Biochemist: The target is a CobQ/CobB/MinD/ParA nucleotide binding domain-containing protein from Cellulomonas, with this sequence: MTLLALCSASGAPGVTTTALALGWVWPLVHRERRVLVVDGDPAGSGVLPGYLHAGVVAGGGVLALAAERSRPGPDAFLDEALALDPAGSRMVLLGFTSTAQARTVTPVWEALADAARALDAAGVDVVVDAGRLGHRYEPTVLFQAADAVVAVLGSSLRAVTTTAAALRDLRASRGPGSRTTAVVVGERRPYSAREISSELGVAPLPAVAVDPWAAGALAEAGSTGWRFERSALLRSARDLAQNLRTAATTVPAAVGS

The starting design is an 81-residue minibinder: SKEELEEKLEALKAKAVAINEQKYQEKKMIDAFYAEFGPFSPELTEETKEELLDAVDKKYNARYDATQKEIAEVEEEIKKA

Predicted complex (target, then binder):
Amino acid sequence: MTLLALCSASGAPGVTTTALALGWVWPLVHRERRVLVVDGDPAGSGVLPGYLHAGVVAGGGVLALAAERSRPGPDAFLDEALALDPAGSRMVLLGFTSTAQARTVTPVWEALADAARALDAAGVDVVVDAGRLGHRYEPTVLFQAADAVVAVLGSSLRAVTTTAAALRDLRASRGPGSRTTAVVVGERRPYSAREISSELGVAPLPAVAVDPWAAGALAEAGSTGWRFERSALLRSARDLAQNLRTAATTVPAAVGS
Amino acid sequence: SKEELEEKLEALKAKAVAINEQKYQEKKMIDAFYAEFGPFSPELTEETKEELLDAVDKKYNARYDATQKEIAEVEEEIKKA
Repeated sequence: MTLLALCSASGAPGVTTTALALGWVWPLVHRERRVLVVDGDPAGSGVLPGYLHAGVVAGGGVLALAAERSRPGPDAFLDEALALDPAGSRMVLLGFTSTAQARTVTPVWEALADAARALDAAGVDVVVDAGRLGHRYEPTVLFQAADAVVAVLGSSLRAVTTTAAALRDLRASRGPGSRTTAVVVGERRPYSAREISSELGVAPLPAVAVDPWAAGALAEAGSTGWRFERSALLRSARDLAQNLRTAATTVPAAVGS
Repeated sequence: SKEELEEKLEALKAKAVAINEQKYQEKKMIDAFYAEFGPFSPELTEETKEELLDAVDKKYNARYDATQKEIAEVEEEIKKA
């Protein structure tokens, strides 16, 4: 598996937090792999850099790649990425902050889709935070090129209903043999991940714990609970990372894993 | 033309400003990542953080210097026009 796209059909389901948690655990679970987490949110929300207490400007990231006249190859993506550890095992490619920029970066997404096999051969897996579905300039080419598209949802009835419709649309656009699946954030509120996966017609994946980075909770990091909640998030992300790569590698054409 | 050169100069100056701002933002991200994930990762130490901060400095300082060289070249061409 070389390219994984995370998205949502509903608001505030934890797509960005899931992408960051996967990025942190990925080299621990897949020890000979590096991970590139890509901010592909078409709304230009700045959520990913906001979790890291920073902003986005045009001097780097996807915007810098879009400003170059030549099409970026795999090395250009790695050179532009921000390394988060000294081994370069964890990298982030920063996106943009406005919908006006979303159209101008479409060629960068096309180039990333083309580079995915070369990145895989270089030991790099790509996790795209594609944000909320339905945006006019969503990274459609990445959804087509991805080895797996994962809809992230909460465990409410509304989240299930909205995600069921989105999965039908994604499956139609990706074809019957493609992996299009779902992951639950915060199960048993009120439905379990197993119940939700059954209703959505997808193979169950490990649920992700609720994000302690939710508004207000991270600002109170001094409370005794935040490290315990962060540990639960990271443990659940490890289980997910194991299942995502293993499932994508073994049976691409047979049945939804 | 002199008008084309002046447009290029303005774009290069804006690029230089953007390069320095991006450097600052990426260093903030490294600081935040170490603060948020350091307790869970023994490999994320003050020493390795300084290595990452230095790498960001080298990357964007080289881009800034290259852009300043282009600015100087365009300014000289404008004087000839």

How does it sit?

Structural biologist: Every structure and binding effect here comes from computation, with no experiment behind it. The binder's first helix runs along target V57, G59, L82 and L94, then reaches target W24 and R230. The following loop also lies against that tryptophan. The second helix rests on target residues 83 to 86 and makes polar contacts with target D79 and E80. This design is our initial baseline.

Biochemist: Is A18E predicted to improve recognition of the target?

Structural biologist: No, predicted recognition is about the same. Position 18, in the first helix, only grazes target V57, A58 and G59 as either alanine or glutamate, so it probably has room for the charge. The baseline stays.

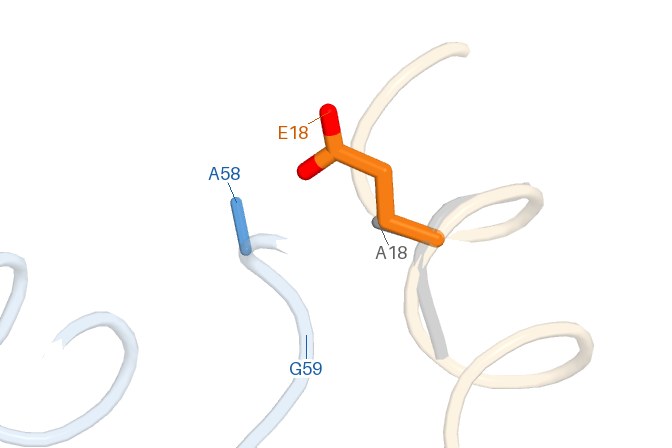
A18E beside target A58 and G59, with the old side chain gray, the new one orange and target residues blue. The close-ups each come from a single predicted structure, whose polar contacts are dashed; the discussion ignores those that don't recur across predictions.

Biochemist: Should the K59I mutant outperform the baseline?

Structural biologist: No, it is predicted to underperform. Binder K59, in the second helix, hydrogen-bonds to the backbone of target D79 and E80. Isoleucine's side chain cannot do that, and the binder adopts a different pose, with I59 against target Y191 and E195. We keep the lysine.

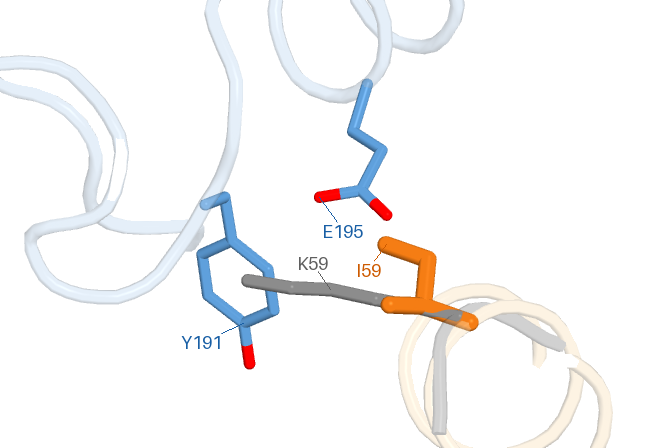
K59I with target Y191 and E195, the old binder laid onto the new pose.

Biochemist: How would R63S change the interaction?

Structural biologist: It would weaken it greatly, by prediction. Binder R63, a turn further along the second helix, forms a salt bridge with target E80. Serine is short and uncharged, and the mutant has no reliable placement on the target. That suggests the bridge helps anchor the binder, so R63 stays.

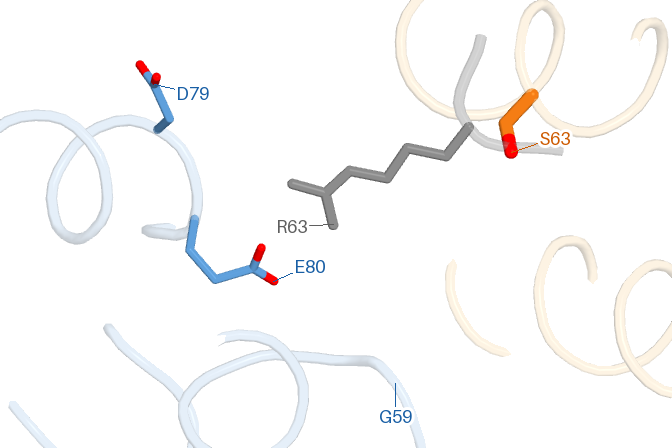
R63S with target G59, D79 and E80.

Biochemist: Is a mutant with F33L and E36P expected to bind more or less avidly?

Structural biologist: Far less avidly, in the model. In the first helix, F33 lies against target W24 and L84, while E36 makes a salt bridge and a backbone hydrogen bond with target R230. Leucine offers less surface, and proline removes the charge and can distort a helix. No dependable pose emerges, but I can't divide the blame. Both are dropped.

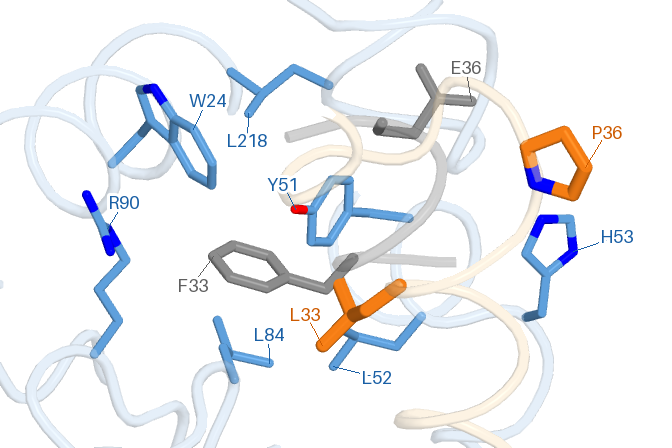
F33L and E36P with target residues including W24, L84 and R90.

Biochemist: What does L44H do to predicted binding?

Structural biologist: It weakens it severely, leaving no convincing pose. Binder L44, in the loop, only brushes target L84 and D85, so its contacts hardly explain this. Perhaps leucine supports the loop's shape in a way the more polar histidine cannot. We keep L44.

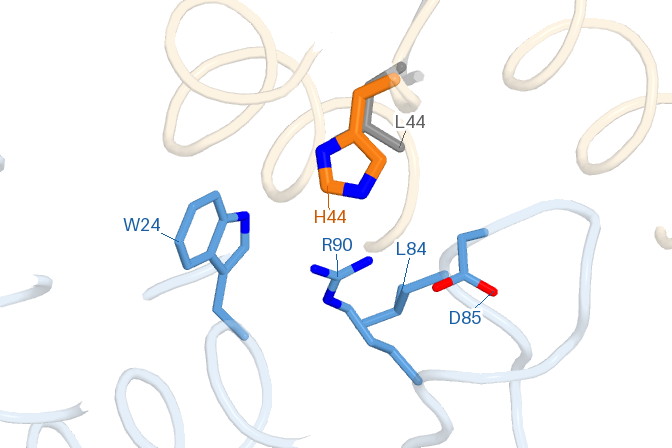
L44H laid onto the baseline's pose, with target W24, L84, D85 and R90.

Biochemist: Does K59R give better recognition in the model?

Structural biologist: No, predicted recognition is far worse. Arginine keeps the positive charge, yet the lysine's hydrogen bonds to the target backbone at D79 and E80 give way to an uncertain placement. Taken with isoleucine, this suggests the site needs lysine's particular reach and compact amino group. K59 remains.

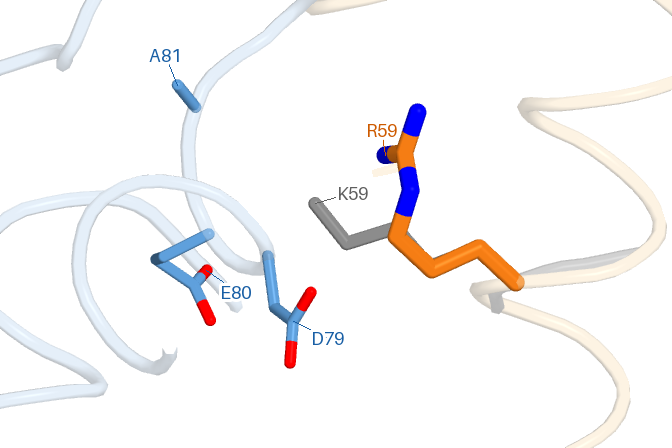
K59R laid onto the baseline's pose, with target D79, E80 and A81.

Biochemist: Would L52R together with R63V beat the baseline?

Structural biologist: No, it is predicted to fall far short, with no settled pose. Binder L52, in the second helix, covers target A83, L84 and D85, and arginine puts a charge on that partly hydrophobic patch. Valine cannot form the bridge to target E80. Losing R63 alone was already very costly, so L52R can't be judged separately. Neither is kept.

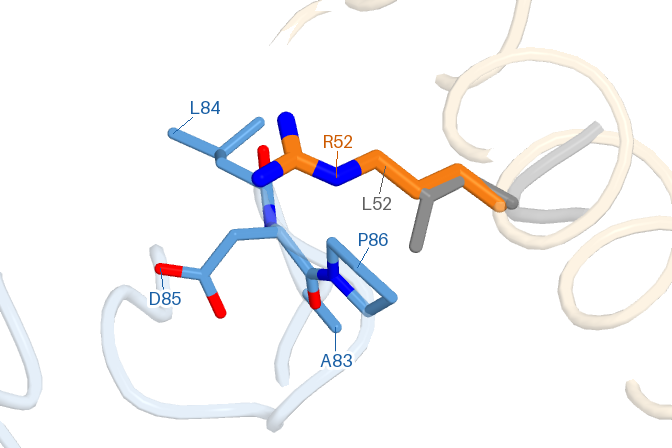
L52R laid onto the baseline's pose, with target A83, L84, D85 and P86.

Biochemist: How would K28P affect the interaction?

Structural biologist: It is expected to weaken it. Binder K28 only skims target L52, H53 and A54, and proline makes no lasting contact. Nearby, binder Q22 loses its packing on target V57 and G59, and binder Q25 its packing on target G55. New polar contacts to target L84 and D79 evidently don't compensate. I infer that proline disturbs the first helix. The baseline stands.

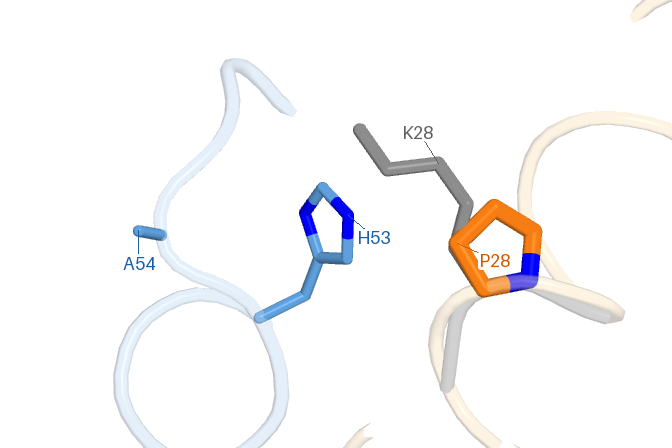
K28P with target H53 and A54.

Biochemist: With E21R and R63D, is modelled binding more or less avid?

Structural biologist: Much less avid, by prediction, and the pose is undetermined. E21, in the first helix, rests on target V57 before the change. Aspartate at binder position 63 would face target E80 with a like charge, replacing attraction with repulsion. That could suffice, so arginine's effect at 21 is unknown. Both are discarded.

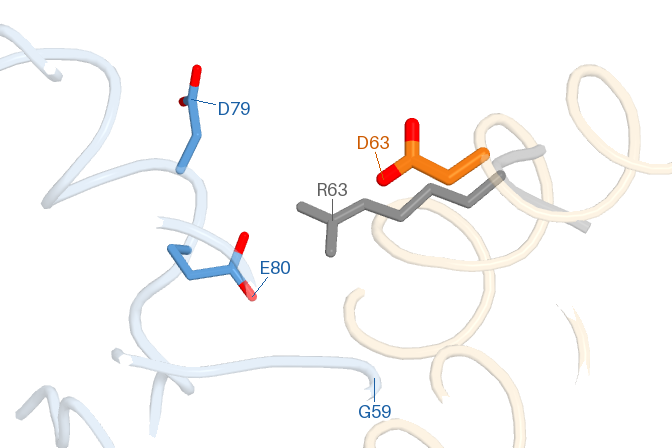
R63D laid onto the baseline's pose, with target G59, D79 and E80.

Biochemist: What do E21I and L52A do to binding?

Structural biologist: They weaken predicted binding sharply, and no trustworthy pose results. Isoleucine might seem suited to target V57, but it replaces a residue that already packs there. Alanine removes most of the side chain covering target A83, L84 and D85. Either substitution could be responsible, and we take neither.

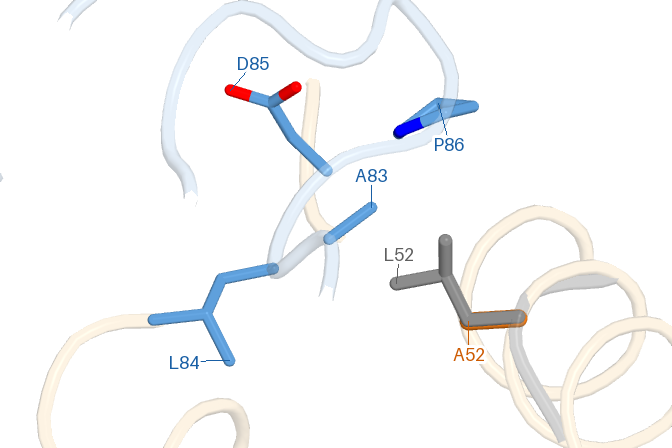
L52A laid onto the baseline's pose, with target A83, L84, D85 and P86.

Biochemist: Is recognition expected to improve with P42D?

Structural biologist: Yes, predicted recognition improves. Neither proline nor aspartate at this binder loop position keeps contact with the target, and binder F37 even loses its packing on target L234. The contacts don't account for the gain, though a change in the loop's flexibility might. This mutant becomes the baseline.

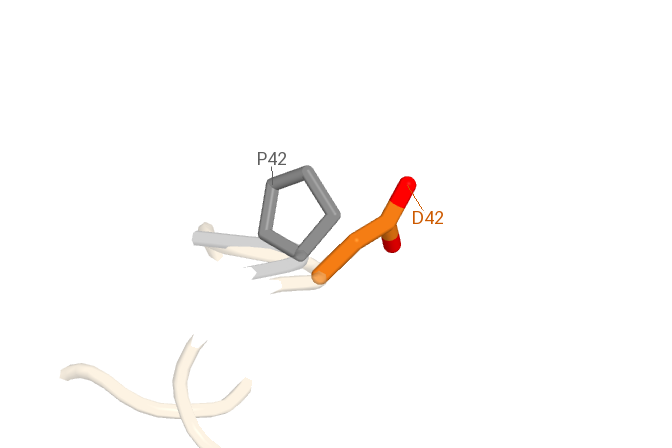
P42D, with no target residue close enough to be drawn.

Biochemist: Does adding Q22Y and E26A outperform that baseline?

Structural biologist: Yes, it is predicted to outperform it. In the first helix, Q22 hydrogen-bonds to the backbone of target V57 and touches target V57, G59 and G60. Tyrosine gives up V57 and spreads over target G59, G60, G61 and L94. Glycines leave the backbone exposed, which plausibly suits a flat ring. Alanine at 26 keeps the contact with target L82, loses the one with L94, and removes a charge from beside those leucines.

Elsewhere, binder M29, F33 and F37 gain packing on target L84, R90 and L234 respectively, while a few contacts lapse, including that of binder F40 with target W24. The credit belongs to the pair, and both join the baseline.

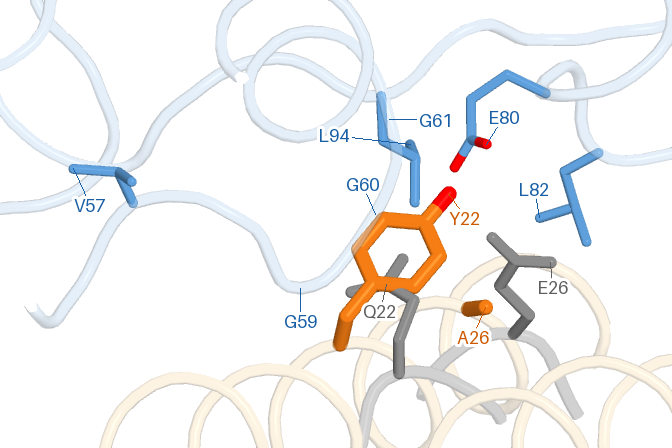
Q22Y and E26A with target residues including G59, G60, G61, L82 and L94.

Biochemist: How would Y34Q alter the interaction?

Structural biologist: It likely wouldn't, according to the prediction. Y34, in the first helix, lightly touches target L84 and P86, and glutamine has no persistent contact. Binder E43 gains a salt bridge with target R90, among other small changes, without a net benefit. The ring seems dispensable, but the baseline is unchanged.

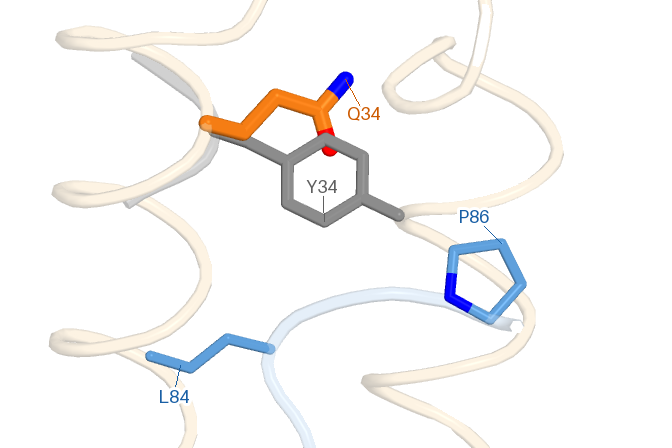
Y34Q with target L84 and P86.

Biochemist: Should the K28L mutant bind more or less avidly?

Structural biologist: About equally avidly, in the model. Binder K28 has no stable contact in this baseline, whereas leucine packs against target Y51, as binder Q25 now does too. Extra contact evidently needn't bring a gain. Leucine suits a helix, which may be why it is tolerated where proline was not. We retain K28.

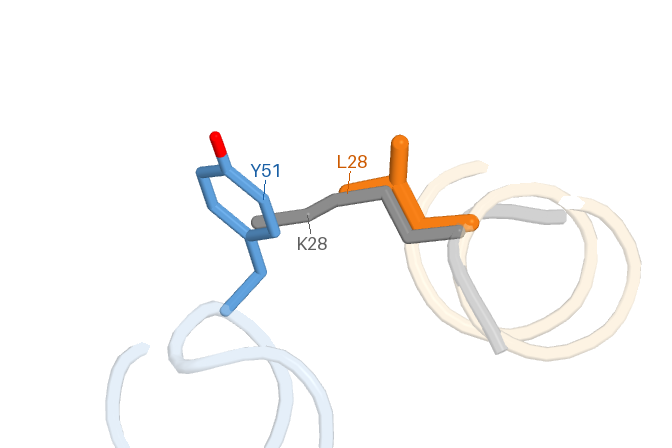
K28L with target Y51.

Biochemist: What is Y22E predicted to do to binding?

Structural biologist: It weakens predicted binding drastically. The ring's packing on target G59, G60, G61 and L94 disappears, and the glutamate sits near the like charge of target E80. The pose shifts, and binder Y60 and R63 lose their hydrogen bonds to target E80 and the G59 backbone respectively. Lost packing and repulsion probably both contribute. Y22 stays.

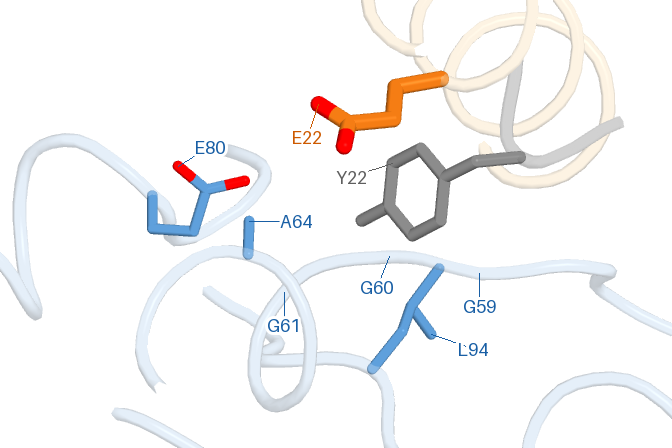
Y22E with target G59, G60, G61, A64, E80 and L94.

Biochemist: Which design comes out best overall?

Structural biologist: The one carrying P42D, Q22Y and E26A. It has a confidently modelled interface and is predicted to bind far better than the start. Its sequence is: SKEELEEKLEALKAKAVAINEYKYQAKKMIDAFYAEFGPFSDELTEETKEELLDAVDKKYNARYDATQKEIAEVEEEIKKA

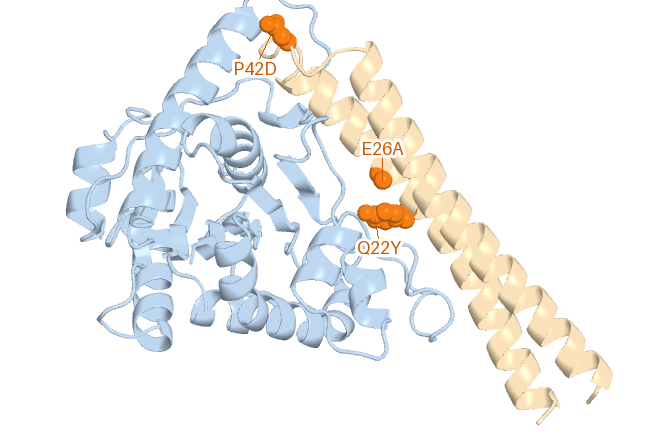
The whole final complex, with the target pale blue, the binder pale orange and the side chains that differ from the start as orange spheres.

Biochemist: So what does this target want from a binder?

Structural biologist: The predictions favor lysine at binder position 59 for the target backbone at D79, and arginine at 63 for target E80. They favor tyrosine at 22 over target G59 to G61, paired with alanine at 26 beside target L82. In the binder's loop, they favor leucine at 44 and aspartate at 42, for reasons that are less clear.

Binder M29, F33, F37, F40 and L52 supply hydrophobic packing across target L82, L84, W24 and L234, and binder E36 pairs with target R230, although none was changed alone. Binder positions 18, 28 and 34 show some latitude. The predictions argue against acidic side chains facing target E80, proline within the first helix, and assuming that arginine can stand in for lysine.